# Tuning a nanobody against ferrous iron transport protein A

The surface covered by this nanobody centred on the largely nonpolar start of the target's chain, where a phenylalanine sat among prolines, with polar and charged side chains nearby. The target was ferrous iron transport protein A from a Bacillota bacterium. Every structure and every effect on binding described here was computed, not measured.

Target sequence: MPLPFAPIGKQLRIVKIRGEEKNNKHLAALGLVPGESILLMSEQNGAVVINVKESRLGLDRAVSMGIEVVVIA

Starting nanobody: QVQLQESGGGLVQPGGSLRLSCAASGSSLRGYAVGWYRQAPGKQRELVAAIFTGGVTDYADSVKGRFTISRDNAKNTVYLQMNSLKPEDTAVYYCTAGTNTSPTEYWGQGTQVTVSS

Modelled complex:
Amino acid sequence: MPLPFAPIGKQLRIVKIRGEEKNNKHLAALGLVPGESILLMSEQNGAVVINVKESRLGLDRAVSMGIEVVVIA
Amino acid sequence: QVQLQESGGGLVQPGGSLRLSCAASGSSLRGYAVGWYRQAPGKQRELVAAIFTGGVTDYADSVKGRFTISRDNAKNTVYLQMNSLKPEDTAVYYCTAGTNTSPTEYWGQGTQVTVSS
């Protein structure tokens, strides 16, 4: 599911990141890669705040909608 | 529990139009973000359009200006208006619904869209 569709407060795993390689390298430098676990903290109209590792990140809708996740049971 | 049913697919000539419907039963879509995915033969599934609970929309670059997603909460239905259709729009189209308050992700069965002369 797209990251903004996911439940708040549940642990999520990144399964795919869509977009240009330059943008994906930027996300990877922030710790956002397939296989990484993240937490959705807030969502509004596709803009999100997440935790990845020990950092809180704000992502706009264009970025967040390109991140596919699954809920870790 | 929500069940999603897509309809409105079919065969259309290039330049034509179709309107897909995603009708929900069992529960209201009012609290859900809804998206349309498509999968063409030999390709991975891709997000085409989304509509959030506040009515904000998002589109893949390949369909911007041609496709319009909309929501009719009274009919518990989300639509995808597809104009100026091209052969590369040929795919099975799936609707999906999610919410920030539940881990459950809902999917329809899909509807075939074929754009060919």

Residues are numbered sequentially along each chain, not by an antibody scheme. In the starting model, the binder's Ala33, Ala50 and Phe52 gathered around target Phe5, and its third binding loop, CDR3, hydrogen-bonded to the adjoining target backbone. Binder Asp58 formed a salt bridge with target Arg61, while framework residues Tyr37 and Gln44 hydrogen-bonded to target Glu68 and Lys16. Each variant was made from the best design so far, the incumbent, and compared with it.

1. F52V, in CDR2, made predicted binding far weaker. The phenylalanine had rested against target Pro4, Phe5, Asn45, Gly46, Arg61 and Met65, whereas the valine variant could not be placed reliably. A short side chain that branches next to the backbone may fill this space poorly.

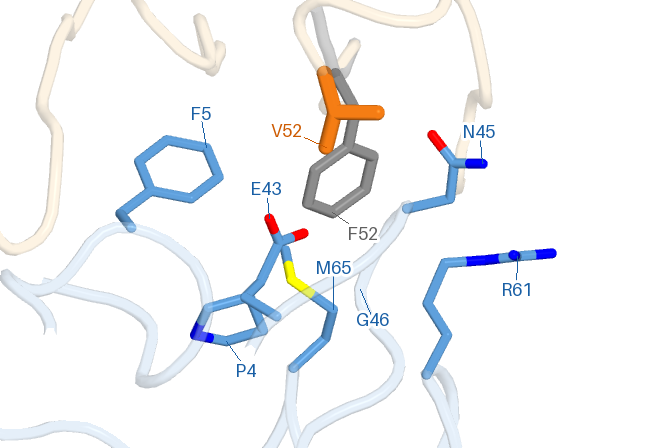
F52V overlaid on the earlier pose near target Phe5, Asn45 and Arg61, with the old side chain gray, the new one orange and target residues blue. Throughout, dashed lines are the polar contacts of just the one model drawn; a bond that most other predictions lack is treated as absent in the text.

2. With N100M, in CDR3, predicted affinity fell sharply. Asparagine had hydrogen-bonded to the backbone of target Pro4 and Ala6, and its own backbone had paired with that of Ile8. No trustworthy pose emerged for methionine, plausibly because it lacks the amide needed for those side-chain bonds.

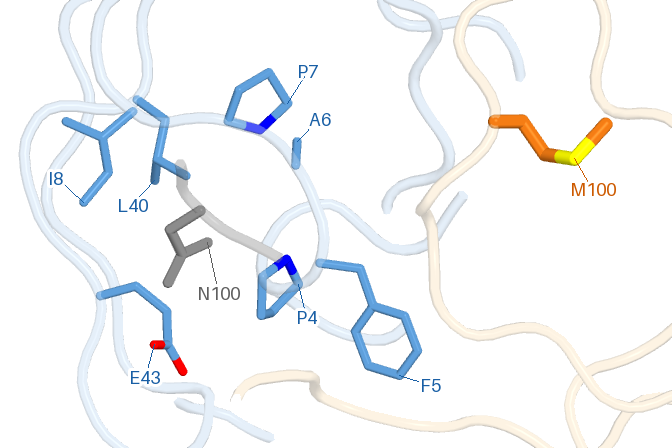
N100M overlaid on the earlier pose, beside target Pro4, Ala6, Ile8 and Glu43.

3. S102N, also in CDR3, was expected to reduce affinity. Serine had only grazed target Pro7, and asparagine found no lasting partner, but the whole binder shifted. Its Tyr37 and Leu47 reached target Phe5 and its Thr53 bonded to the backbone of target Glu43, while the framework hydrogen bonds to target Glu68 and Lys16 disappeared. That trade may have been the cost.

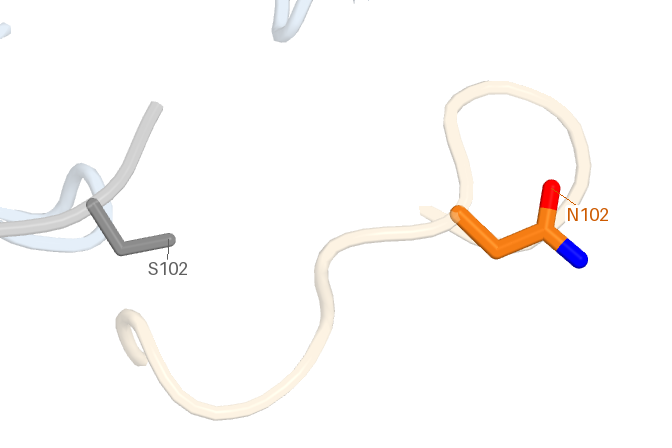
S102N with the old binder overlaid on the new pose and no target residue near enough to draw.

4. F52L, in CDR2, raised predicted affinity, and this variant became the incumbent. Leucine kept only the ring's contacts with target Phe5 and Asn45. Nearby, binder Asp58 now leaned on target Met65 instead of Arg61, though the salt bridge survived. Leucine may reach farther than valine while fitting more easily than phenylalanine, so touching more residues need not mean a better fit.

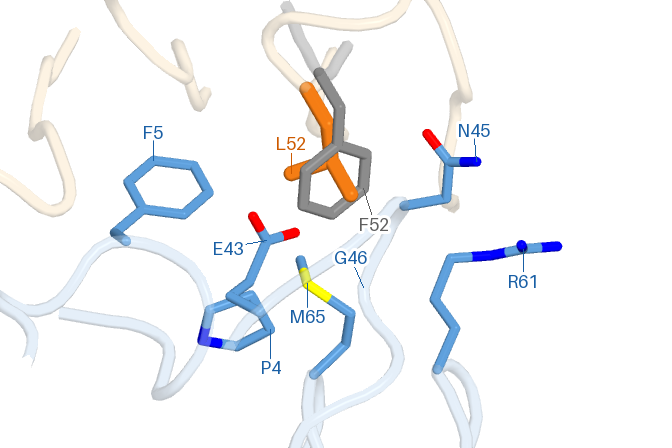
F52L among target Pro4, Phe5, Asn45, Arg61 and Met65.

5. Predicted binding was weaker with V56W, in CDR2. Valine had lain against target Asn45 and Arg61, but tryptophan retained only Arg61. The large indole probably suited this spot less well than a compact side chain.

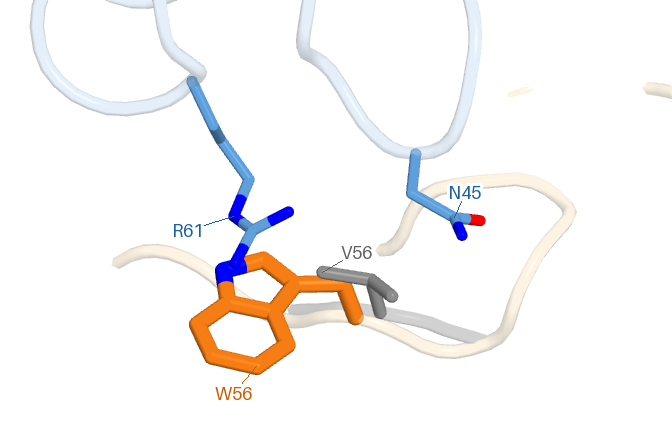
V56W beside target Asn45 and Arg61.

6. A33G, in CDR1, lowered predicted affinity. Alanine's methyl group had pressed against target Phe5, which glycine scarcely reached. A new salt bridge between binder Asp58 and target Arg18 apparently did not make up for the missing nonpolar contact.

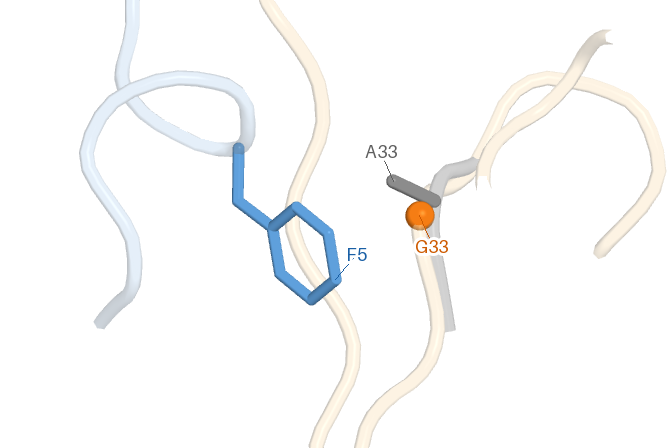
A33G next to target Phe5.

7. The CDR1 mutation G35M was expected to reduce affinity greatly. Glycine had sat just within reach of target Phe5, and the methionine variant had no dependable pose. There was probably too little room for a long side chain.

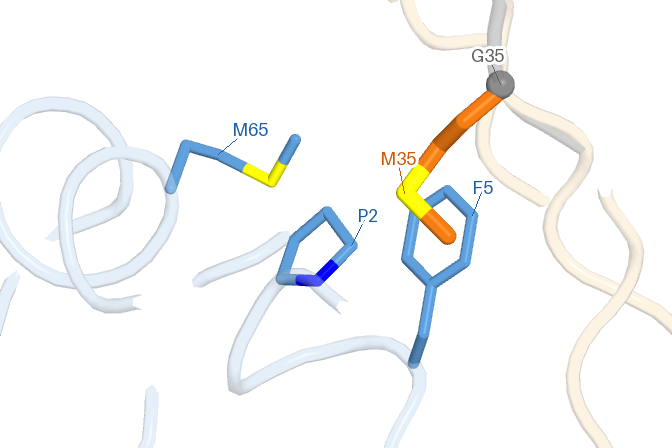
G35M overlaid on the earlier pose, near target Pro2, Phe5 and Met65.

8. Predicted affinity fell with A50S, in CDR2. Both residues touched target Phe5, although binder Tyr37 lost its contact with target Pro2. A likely penalty was the placement of a hydroxyl against a nonpolar ring, where it would give up water for little return.

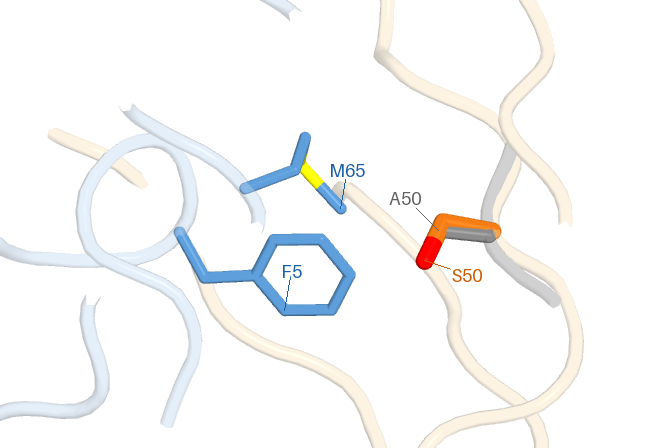
A50S beside target Phe5 and Met65.

9. N100Q, in CDR3, left predicted binding much weaker. Glutamine kept the hydrogen bonds to the backbone of target Pro4 and Ile8 and added one to Glu43, but lost the one to Ala6. The backbone bond between binder Thr99 and target Phe5 also went. An extra methylene seems to have pushed the amide out of the position from which asparagine bridged Pro4 and Ala6.

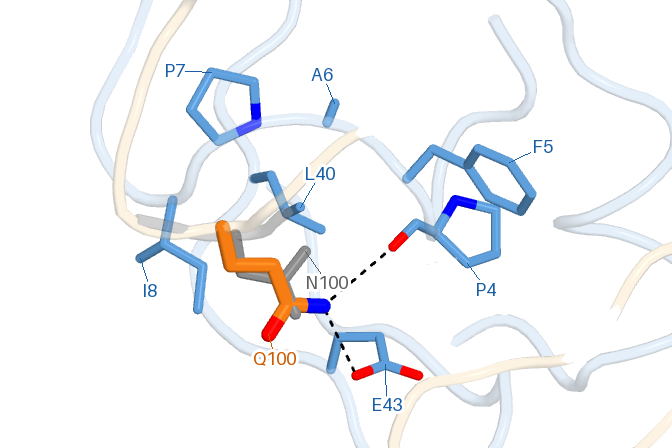
N100Q alongside target Pro4, Ala6, Ile8 and Glu43.

10. P103F, in CDR3, brought a large fall in predicted affinity. Proline and phenylalanine both rested on target Val71, so the contacts did not explain the result. Proline's rigid ring may have helped hold the loop in shape.

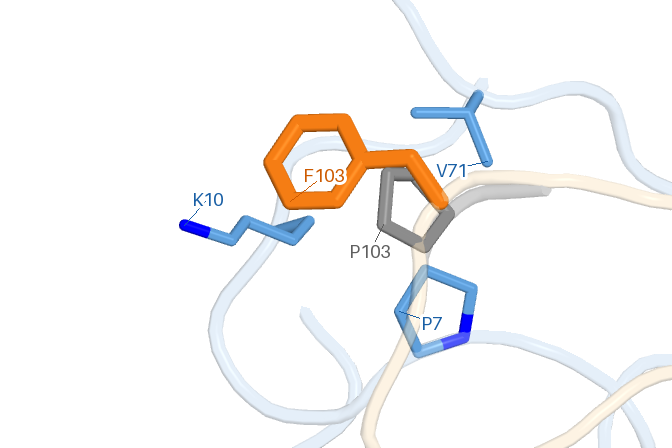
P103F near target Pro7, Lys10 and Val71.

11. With G98A, in CDR3, predicted binding was stronger, and the mutation joined F52L in the incumbent. Glycine had hardly met target Phe5, whereas alanine set a methyl group against it. This added nonpolar contact appears to have outweighed the loss of the backbone hydrogen bond between binder Thr99 and target Phe5.

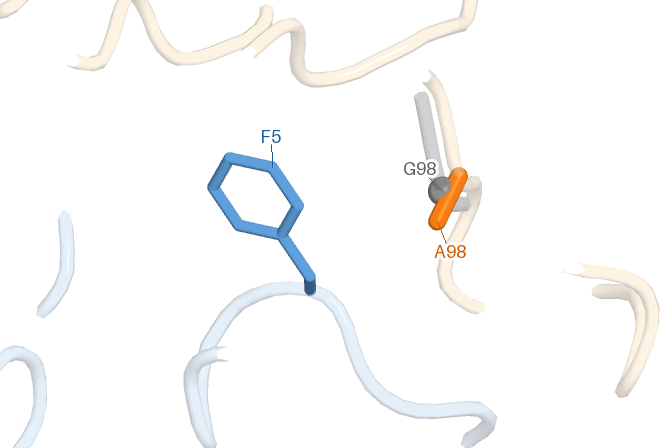
G98A next to target Phe5.

12. V56W, repeated on the new incumbent, lowered predicted affinity. This time tryptophan preserved valine's contacts with both target Asn45 and Arg61, but binder Asp58 lost its salt bridge to Arg61. In both backgrounds, the extra bulk seemed to come at the expense of a local interaction.

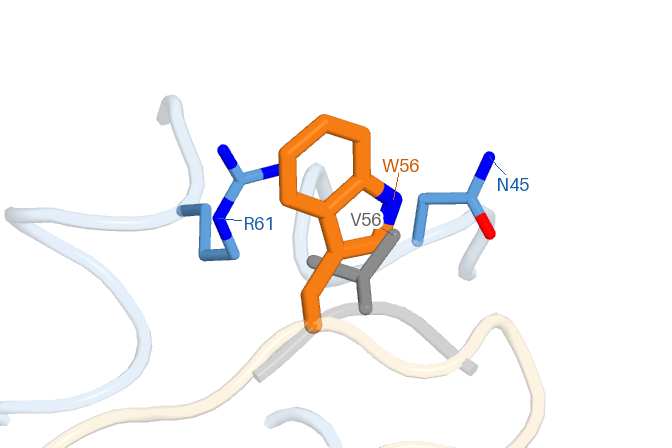
V56W with target Asn45 and Arg61.

13. A33G, also repeated on this incumbent, weakened predicted binding. Contact with target Phe5 again faded, and binder Tyr37 and Leu52 let go of target Glu68 and Asn45. New contacts formed with target Met1, Met65 and Arg18, but apparently neither these nor binder Ala98 could replace the methyl at position 33.

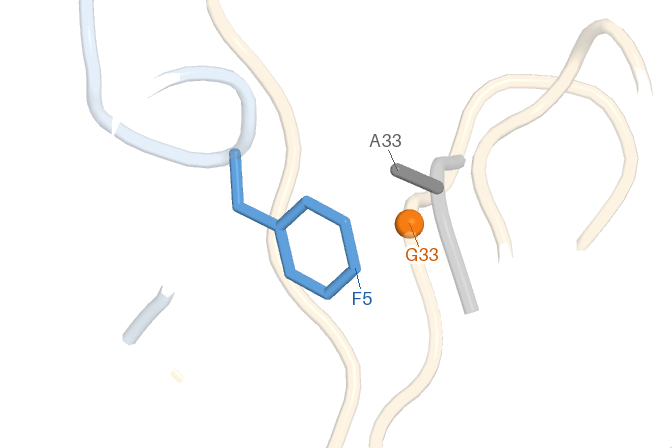
A33G with target Phe5.

14. Predicted affinity dropped steeply with G35P, in CDR1. Proline made fuller contact with target Phe5 than glycine had, but binder Tyr37 parted from target Glu68, and binder Leu47 from target Pro2. Proline may have crowded the site or distorted the backbone leading to Tyr37.

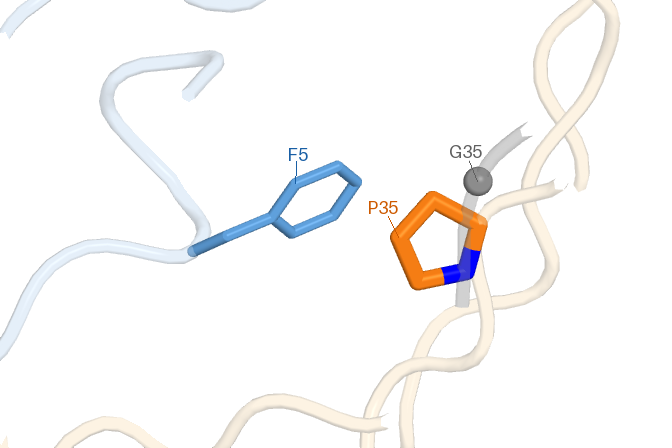
G35P beside target Phe5.

15. G54S, in CDR2, left predicted affinity essentially unchanged, and the incumbent stayed. Serine turned a glancing contact with target Asn45 into a hydrogen bond. Such a bond may gain little when it merely replaces bonds to water.

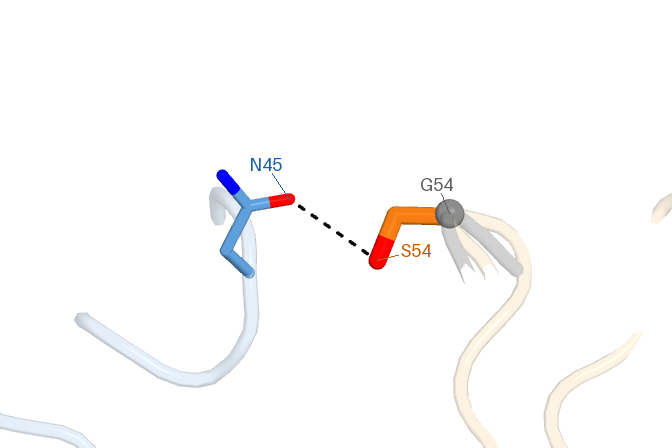
G54S beside target Asn45.

16. D58L, in CDR2, made predicted binding far weaker. Leucine touched target Arg61 and Met65 but could not reproduce aspartate's salt bridge, and binder Tyr37 lost hold of target Glu68. Charge pairing probably mattered more here than nonpolar contact.

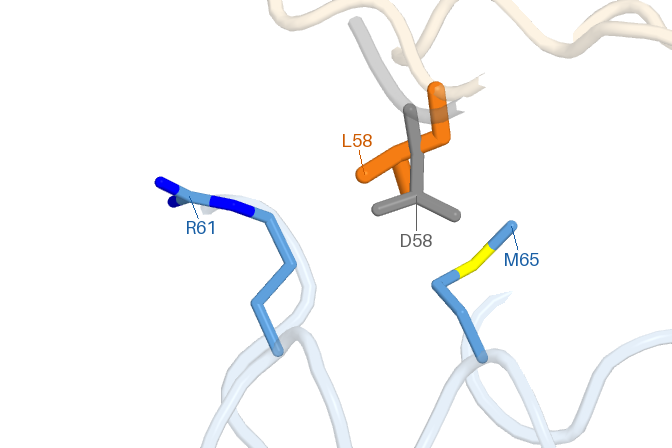
D58L near target Arg61 and Met65.

17. With T99R, in CDR3, predicted binding was about the same, and the mutation was not kept. Threonine had only skimmed target Phe5, Ala6 and Pro7, and arginine was similarly loose beside Phe5 and Pro7. Neither side chain seemed to contribute much.

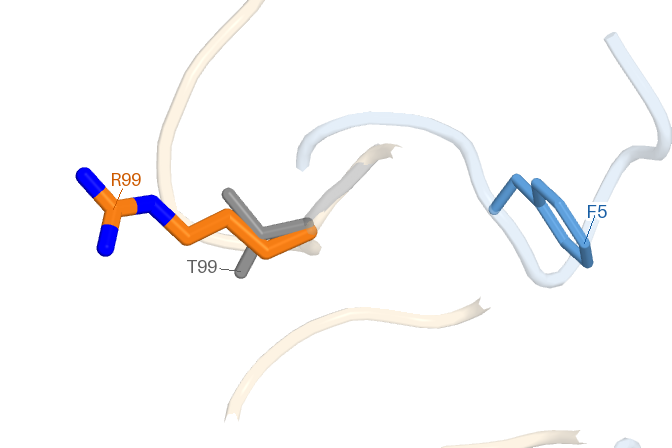
T99R near target Phe5.

The best design overall carried F52L and G98A. Its interface was modelled with confidence, and its predicted binding was far stronger than that of the starting nanobody.

Final nanobody: QVQLQESGGGLVQPGGSLRLSCAASGSSLRGYAVGWYRQAPGKQRELVAAILTGGVTDYADSVKGRFTISRDNAKNTVYLQMNSLKPEDTAVYYCTAATNTSPTEYWGQGTQVTVSS

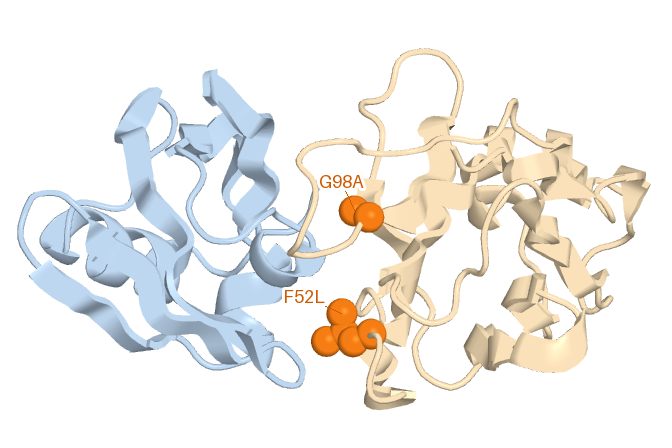
The final complex, with the target pale blue, the binder pale orange and the side chains from F52L and G98A as orange spheres.

On this target, the predictions favored a snug, nonpolar pocket around Phe5, built from the binder's Ala33, Ala50, Ala98 and Leu52. Size and polarity both appeared to matter. Predicted affinity fell when position 33 lost its methyl, position 50 gained a hydroxyl or position 52 shrank to valine, and glycine at 35 fared far better than methionine or proline.

Around that pocket, the predictions favored binder Asn100 to bond with the target backbone, a negative charge at 58 to pair with target Arg61, a compact valine at 56 and proline at 103. The framework hydrogen bonds to target Glu68 and Lys16 looked worth preserving, although binder Tyr37 and Gln44 were never mutated. Binder positions 54 and 99 tolerated the mutations tried without predicted gain. The changes to avoid were large side chains at 35 and 56, and replacements for Asn100 or Asp58, even one as similar as glutamine is to asparagine.